The target is 6-carboxy-5,6,7,8-tetrahydropterin synthase.

Target sequence: MFAVKIRESIMIAHSLPDPFFGPAQNMHGATYVVDVEFQSPGLTAQNVVLDIGEAKAVTQKVLANLNYKNLDEEPQFSGQLTTTEFLAKHIHDEIKMITADVFSGTINVCLGETHDAWASYQGS

Starting nanobody, numbered sequentially rather than by an antibody scheme: QLQLVESGGGLVQAGGSMRLSCAASRNIRTLEMGWHRQAPGKQRELVAKILFAAITYADSVKGRFTISRDNTKNTVYLQMNSLKVEDTAVYYCAAYESSTNTPYWGQGTQVTVSS

Predicted structure:
Amino acid sequence: MFAVKIRESIMIAHSLPDPFFGPAQNMHGATYVVDVEFQSPGLTAQNVVLDIGEAKAVTQKVLANLNYKNLDEEPQFSGQLTTTEFLAKHIHDEIKMITADVFSGTINVCLGETHDAWASYQGS
Amino acid sequence: QLQLVESGGGLVQAGGSMRLSCAASRNIRTLEMGWHRQAPGKQRELVAKILFAAITYADSVKGRFTISRDNTKNTVYLQMNSLKVEDTAVYYCAAYESSTNTPYWGQGTQVTVSS
């Protein structure tokens, strides 16, 4: 399995209004390190997984829609608990849609709020 | 510095067609590109945008307008068919900065649809 990984970061605000989350039910900030990994069993004729410039551009574009946002104010997340796992899937799905013409492999999205705790989503 | 130059505007009869072009001063392959328009007395509104496979249209133009790009010419196009008087506006090409989604604008080109 070959891979290209892009690392970025975002800062968001949100609340998780469910008793399960205790203090996180209140509005709070989170800073995520975001790893987007493009995976393929093979390489193109140019011996790449995909163009790293394209991978970086699409990752930056998708994350710019979240960065410095209050997610409770985003209509697209209305009624949703914007957990780390949920955001990982959202980022994955947006990148997959945008890159459908240039990449057919697997995308893995990992978000970490701390150096020792990460959540991820991997789709096809 | 990225520069955007629109062309192809002018006067057209309702029901007619027109194609706008936007030439960029550098490579646009990895940039989201779009068209916005501003009618007299109204706010500037999105018409269409494109990034790789993702294309978005305003509801008012779906089925009538087509955005496309030619990366070898660093050019974005807006094909406008079945034009209506309501489509009369200044049309602006936009390029969006990847890390902020902040638009860079062209100078605009006037499209006037007469009945």
């Amino acid at each position: 399995m070959f891979a290209v990984k892009i690392r970025e970061s975002i800062m968001i605000a949100h609340s998780l209004p469910d008793p399960f989350f205790g203090p996180a039910q209140n509005m709070h900030g989170a800073t995520y390190v975001v790893d987007v990994e493009f995976q393929s069993p093979g390489l193109t004729a140019q011996n790449v997984v995909l163009d790293i410039g394209e991978a970086k551009a699409v990752t930056q574009k998708v994350l710019a829609n979240l960065n410095y946002k209050n997610l409770d104010e985003e209509p697209q997340f209305s009624g949703q608990l914007t957990t780390t796992e949920f955001l990982a899937k959202h980022i994955h799905d947006e990148i997959k849609m945008i890159t459908a013409d240039v990449f057919s492999g697997t995308i893995n999205v990992c978000l970490g709020e701390t150096h020792d705790a990460w959540a991820s989503y991997q789709g096809s | 510095q990225l520069q955007l130059v629109e062309s192809g505007g002018g006067l057209v009869q309702a029901g007619g067609s027109m194609r706008l072009s936007c030439a960029a001063s550098r490579n646009i392959r990895t940039l989201e590109m779009g068209w916005h328009r501003q009618a007299p007395g109204k706010q500037r509104e999105l018409v269409a945008k494109i990034l790789f496979a993702a294309i978005t249209y305003a509801d008012s133009v779906k089925g009538r307008f087509t955005i496309s790009r030619d990366n070898t010419k660093n050019t974005v196009y807006l094909q406008m068919n079945s034009l209506k008087v309501e489509d009369t506006a200044v049309y602006y090409c936009a390029a969006y900065e990847s890390s902020t989604n902040t638009p860079y604008w062209g100078q605009g080109t006037q499209v006037t649809v007469s009945s």

None of these binders has been made or assayed; all structures and binding effects are predictions.

What does p.Thr56Lys do in CDR2 of the starting nanobody, the first template? It is predicted to be tolerated, ranking about the same. Neither threonine nor lysine makes a lasting contact with the target here, so the added positive charge probably has nothing to act on. The template is unchanged.

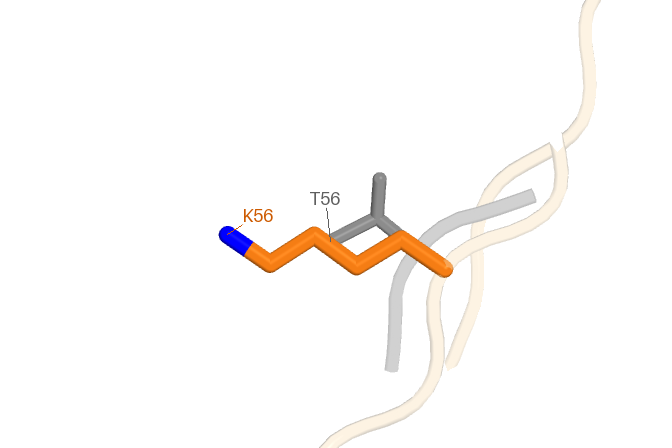
The site of p.Thr56Lys, with the old side chain gray and the new one orange; target residues, blue in close-ups, are too distant to appear. Here and below, any dashes link polar atoms that lie close in one sampled model; the discussion ignores those that don't recur across predictions.

How does p.Ala53Tyr, also in CDR2, fare? The mutation is predicted to be severely damaging and is dropped. Binder Ala53 forms a backbone-to-backbone hydrogen bond with target Ile98 and rests against target Asp101. With tyrosine, the nanobody cannot be placed reliably on the target. A bulky ring may be hard to fit where two backbones come so close.

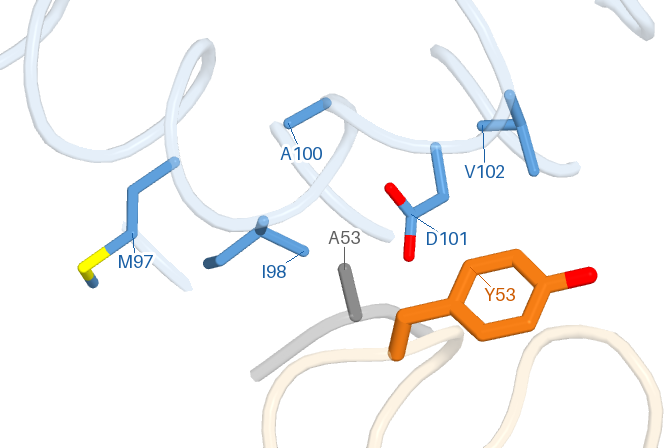
The p.Ala53Tyr mutation beside target Met97, Ile98, Ala100, Asp101 and Val102.

What follows from p.Leu51Phe in the same loop? This one is predicted to be strongly advantageous, and the mutant becomes the template. Binder Leu51 lies against target Lys61 and Ile98; phenylalanine keeps both contacts and also reaches target Val58. The larger ring probably fills more of the nonpolar surface formed by these helical residues, including the hydrocarbon stem of the lysine.

Nearby, binder Phe52 gains contacts with target Val58 and Val102, and the backbone of binder Ala53 gains a hydrogen bond to target Asp101. The improvement comes despite two losses: the salt bridge from binder Arg29 to target Asp51, and the hydrogen bond from binder Asn101 to target Asn65.

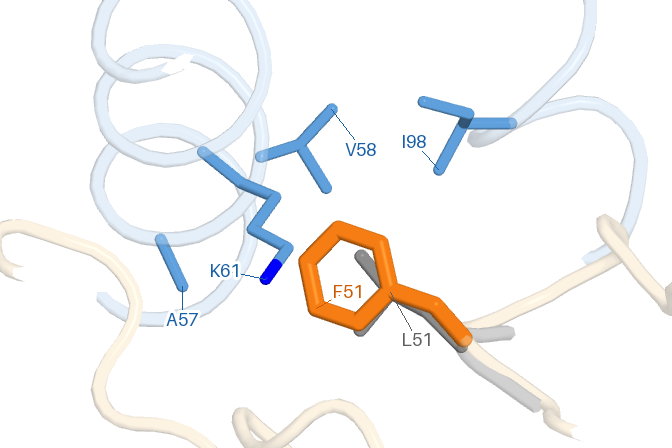
The p.Leu51Phe mutation among target Ala57, Val58, Lys61 and Ile98.

And what of p.Phe51Pro? Proline is predicted to be severely damaging, so Phe51 stays. The template's ring touches target Val58, Lys61 and Ile98, whereas the mutant has no dependable binding arrangement. Proline offers much less surface and restricts the backbone, and either could be responsible.

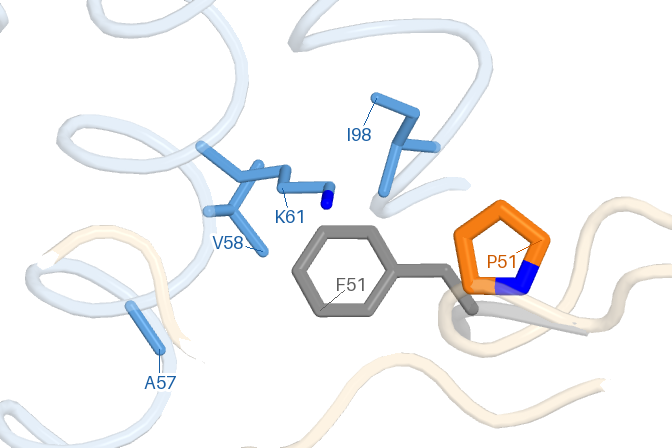
The p.Phe51Pro mutant laid onto the template's pose, with target Ala57, Val58, Lys61 and Ile98.

What happens when p.Ala53Asp is paired with p.Ala54Ser? Together they are predicted to be highly damaging, and neither is kept. In the template, Ala53 meets target Ile98, Ala100 and Asp101, while Ala54 leans on target Ile98. No convincing complex emerges for the mutant. Repulsion between the new aspartate and target Asp101 is plausible, but this pair does not separate the two effects.

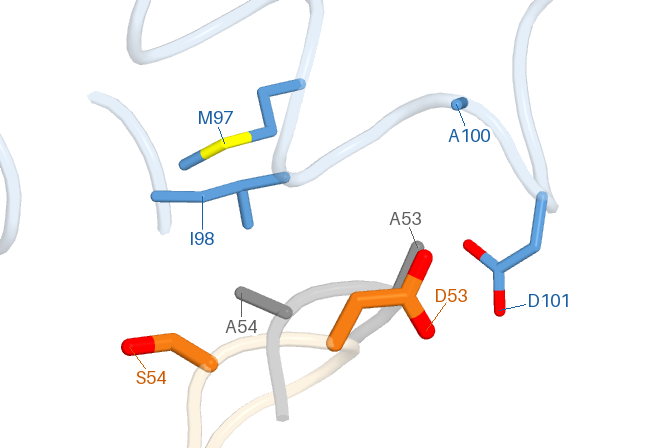
The p.Ala53Asp and p.Ala54Ser mutations near target Met97, Ile98, Ala100 and Asp101.

How does the interface respond to p.Phe52Val? The mutation is predicted to be severely damaging, and the template keeps Phe52. That ring spans target Glu54, Val58, Ile98 and Val102, while valine reaches only the last two. The hydrogen bond from binder Ala53 to target Asp101 also disappears, and new contacts by binder Arg29 and Phe51 do not compensate. Since both side chains are hydrophobic, reach and shape seem to matter here.

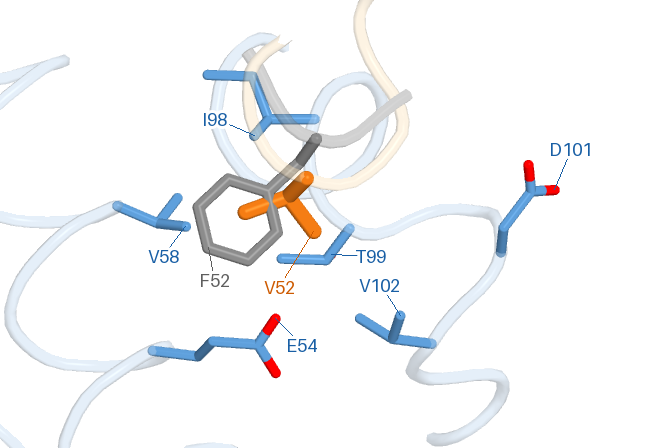
The p.Phe52Val mutation with target residues including Glu54, Val58, Ile98 and Val102.

What is the effect of p.Ala53Gly with p.Ala54Ser? This pair is predicted to be damaging and is set aside. Binder Gly53 only grazes target Ile98 and Asp101, where alanine makes backbone hydrogen bonds to both. Binder Ser54 still rests on target Ile98, but binder Phe52 loses target Val58. Glycine's flexibility may loosen the loop, although the serine could contribute too.

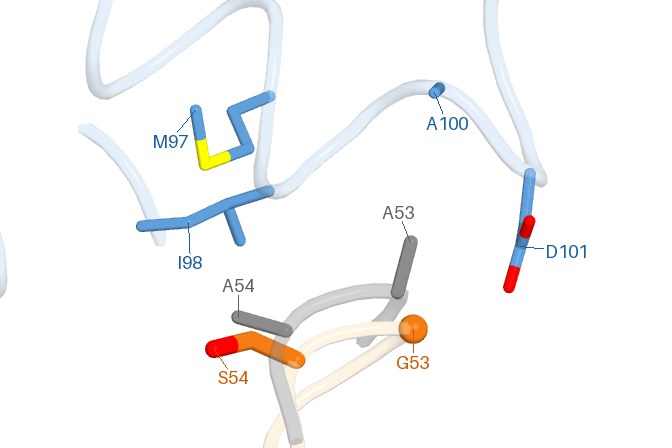
The p.Ala53Gly and p.Ala54Ser mutations beside target Met97, Ile98, Ala100 and Asp101.

In CDR3, what does p.Ser99Leu do? Leucine is predicted to be tolerated, with no clear gain, so the template stands. Both side chains lie against target Gln60. The extra hydrocarbon finds no additional partner, which may explain why it makes so little difference.

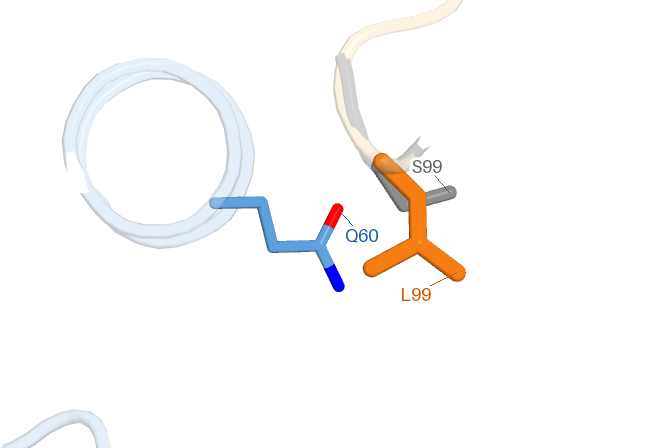
The p.Ser99Leu mutation next to target Gln60.

Where does a mutant carrying p.Phe52Pro and p.Ala53Lys rank? It falls far below the template: the combination is predicted to be severely damaging and is discarded. It replaces both the ring that bridges target Val58 and Ile98 and the alanine bonded to the target's backbone. The resulting complex is too uncertain for its contacts to be read. Given the valine result, losing Phe52 is a likely contributor, though lysine may add to the cost.

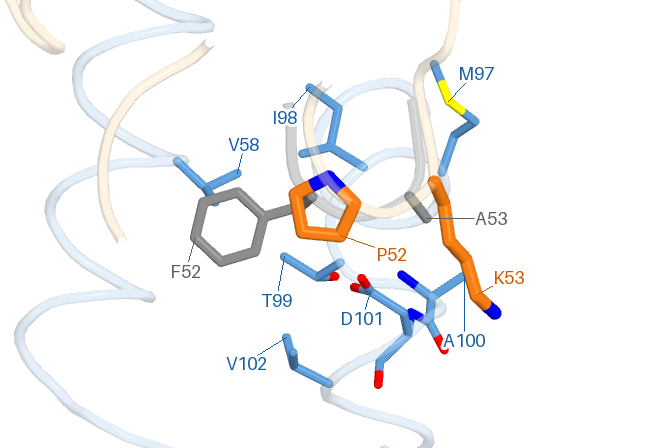
The p.Phe52Pro and p.Ala53Lys mutant laid onto the template's pose, with target Val58 and Met97 through Val102.

What if p.Ala53Lys comes with p.Asn101Trp instead? These mutations are predicted to be damaging, and the template is retained. Binder Lys53 preserves the backbone bond to target Ile98 and touches target Ala100 and Asp101, but lacks alanine's hydrogen bond to the latter. No salt bridge forms despite the opposite charges. In CDR3, Trp101 gives up asparagine's hydrogen bond to target Lys61 and finds no stable replacement. Either mutation could account for the drop.

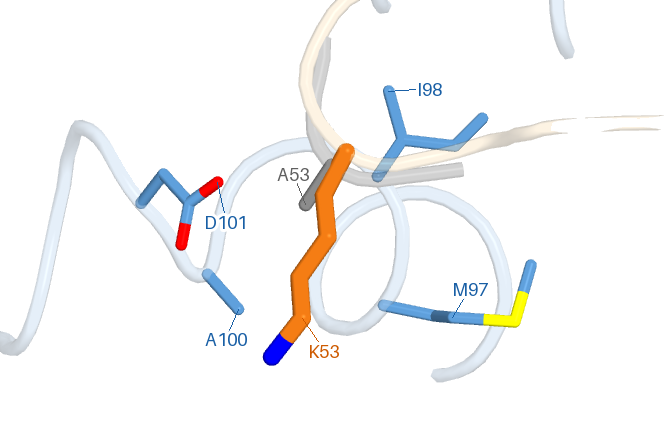
The p.Ala53Lys mutation near target Met97, Ile98, Ala100 and Asp101.

How do two serines, p.Ala53Ser and p.Ala54Ser, compare with the alanines? They are predicted to be damaging and are not carried forward. Binder Ser53 keeps the backbone bond to target Ile98 and adds hydrogen bonds involving that residue and target Asp101. Binder Ser54, however, only brushes target Ile98. Looser packing or the cost of drawing hydroxyl groups out of water might outweigh the added bonds.

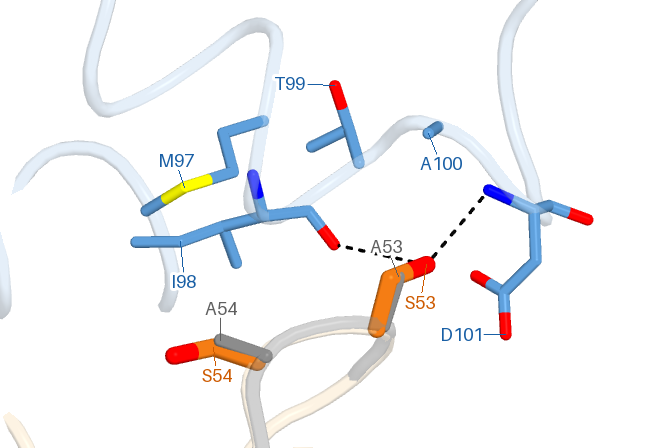
The p.Ala53Ser and p.Ala54Ser mutations alongside target Met97 through Asp101.

What comes of p.Ser98Asp with p.Ser99Ile in CDR3? The pair is predicted to be tolerated, ranking about level with the template without replacing it. Binder Ser98 touches target Ala57 and Lys61, and binder Ser99 touches target Gln60; neither replacement holds a steady contact. These serines thus seem to contribute little, although a regained salt bridge from binder Arg29 to target Asp51 might offset a loss.

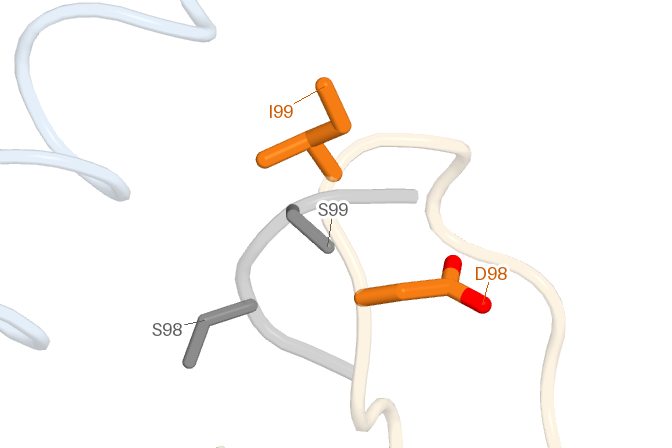
The p.Ser98Asp and p.Ser99Ile sites, with the template laid onto the mutant's pose and no target residue near enough to draw.

What does p.Asn101Ala change? Alanine is predicted to be tolerated, and the template remains as it is. The hydrogen bond from binder Asn101 to target Lys61 vanishes, as does the packing of binder Glu32 on that lysine and of binder Ser98 on target Ala57. The bond may be worth little because water can satisfy the same polar groups.

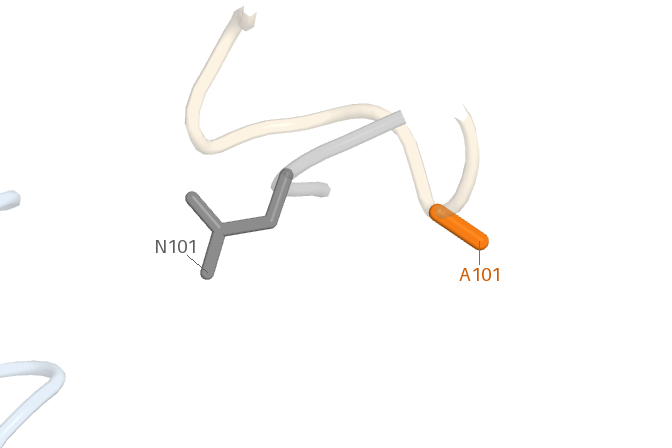
The p.Asn101Ala site, with the template superimposed on the mutant's pose and no target residue in drawing range.

How does p.Ser99Gly turn out? It too is predicted to be tolerated and is not adopted. Glycine only skims target Gln60, which serine rests against, while binder Ser98 picks up a hydrogen bond to that glutamine. Target Lys61 loses its packing with binder Glu32 and its bond to binder Asn101. Taken with leucine and isoleucine, this suggests that binder position 99 accepts varied side chains.

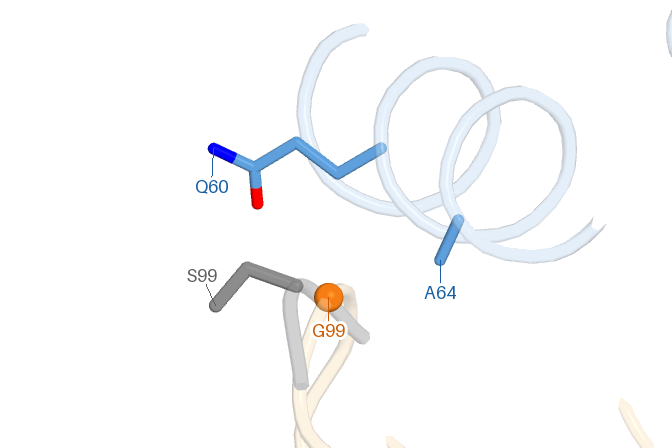
The p.Ser99Gly mutation with target Gln60 and Ala64.

What results from combining p.Arg29Lys in CDR1 with p.Phe51Trp? The combination is predicted to be highly damaging, leaving the template in place. There, Arg29 forms a salt bridge with target Glu54, and Phe51 sits among target Val58, Lys61 and Ile98. The mutant yields no trustworthy pose. Lysine preserves the charge, so an oversized tryptophan is a reasonable suspect, but neither mutation is examined alone.

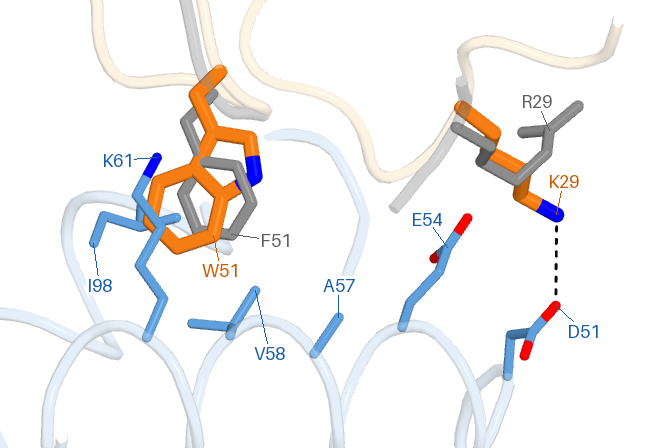
The p.Phe51Trp and p.Arg29Lys mutations with target Asp51, Glu54, Ala57, Val58, Lys61 and Ile98.

What does p.Ala53Ser do by itself? Even alone it is predicted to be damaging, so Ala53 stays. Serine retains the backbone bond to target Ile98 and makes further hydrogen bonds to target Ile98 and Asp101, though it lacks alanine's contact with target Ala100. The contacts do not readily explain the decline. One possibility is that the new bonds fail to repay the hydroxyl's loss of water.

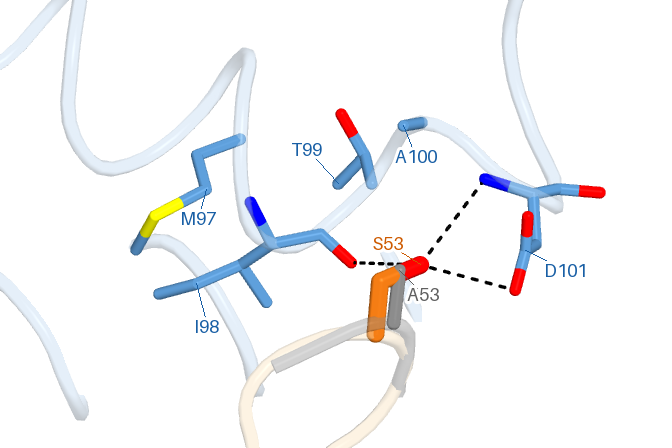
The p.Ala53Ser mutation beside target Met97, Ile98, Thr99, Ala100 and Asp101.

How does p.Arg29His fare together with p.Tyr96Trp in CDR3? The pair is predicted to be advantageous, and both mutations enter the template. Binder His29 still lies against target Glu54, with a hydrogen bond in place of arginine's salt bridge. Binder Tyr96 scarcely reaches target Lys61, and Trp96 has no persistent target contact. Binder Ser98 gains a hydrogen bond to the backbone of target Ala57, while target Lys61 loses its packing with binder Glu32 and its bond to binder Asn101. Histidine may fit better, or tryptophan may reposition CDR3, but neither can be credited separately.

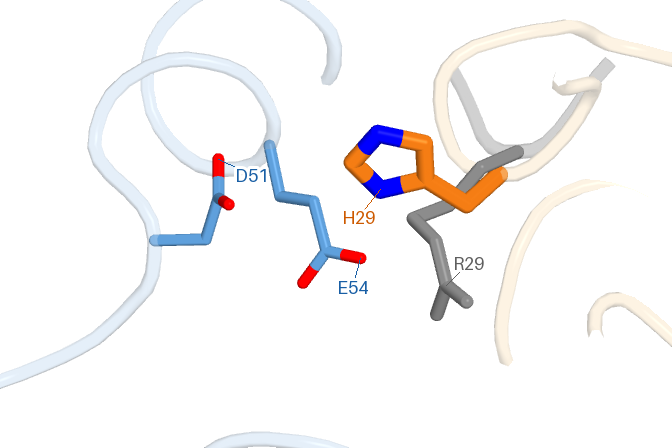
The p.Arg29His mutation near target Asp51 and Glu54.

The highest-ranked design in the series carries p.Arg29His, p.Leu51Phe and p.Tyr96Trp. It is predicted to be far better than the starting nanobody, with moderate confidence in the modelled interface.

Final sequence: QLQLVESGGGLVQAGGSMRLSCAASRNIHTLEMGWHRQAPGKQRELVAKIFFAAITYADSVKGRFTISRDNTKNTVYLQMNSLKVEDTAVYYCAAWESSTNTPYWGQGTQVTVSS

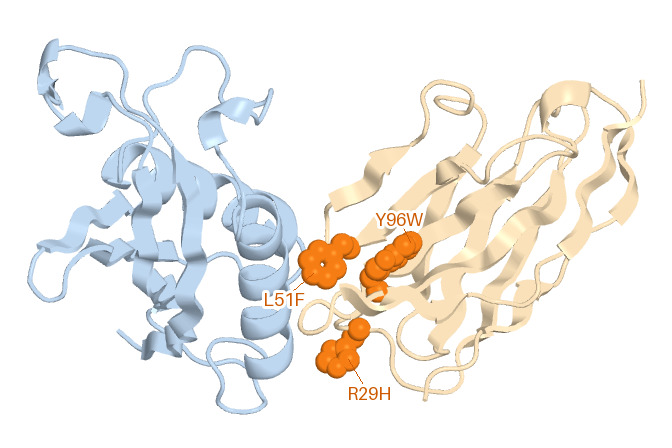
The whole final complex, with the target pale blue, the binder pale orange and the side chains from p.Arg29His, p.Leu51Phe and p.Tyr96Trp as orange spheres.

Against this target, the predictions favor an interface carried by CDR2. Phenylalanines at binder positions 51 and 52 cover the nonpolar patch around target Val58 and Ile98. Alanine at binder position 53 sits backbone to backbone with target Ile98. Alanine is also the safest choice at binder position 54, where it ends up against target Met97, although that position is never varied alone.

Around this core, the favored design meets the target's charges with polar side chains: binder His29, favored in company with Trp96, hydrogen-bonds to target Glu54, and binder Glu32 forms a salt bridge with target Lys61. Binder positions 98, 99 and 101 in CDR3, and 56 in CDR2, appear permissive. The predictions argue against smaller side chains or proline at binder positions 51 and 52, and suggest caution with tryptophan at 51. They also disfavor replacing binder Ala53, even with a residue that offers more hydrogen bonds.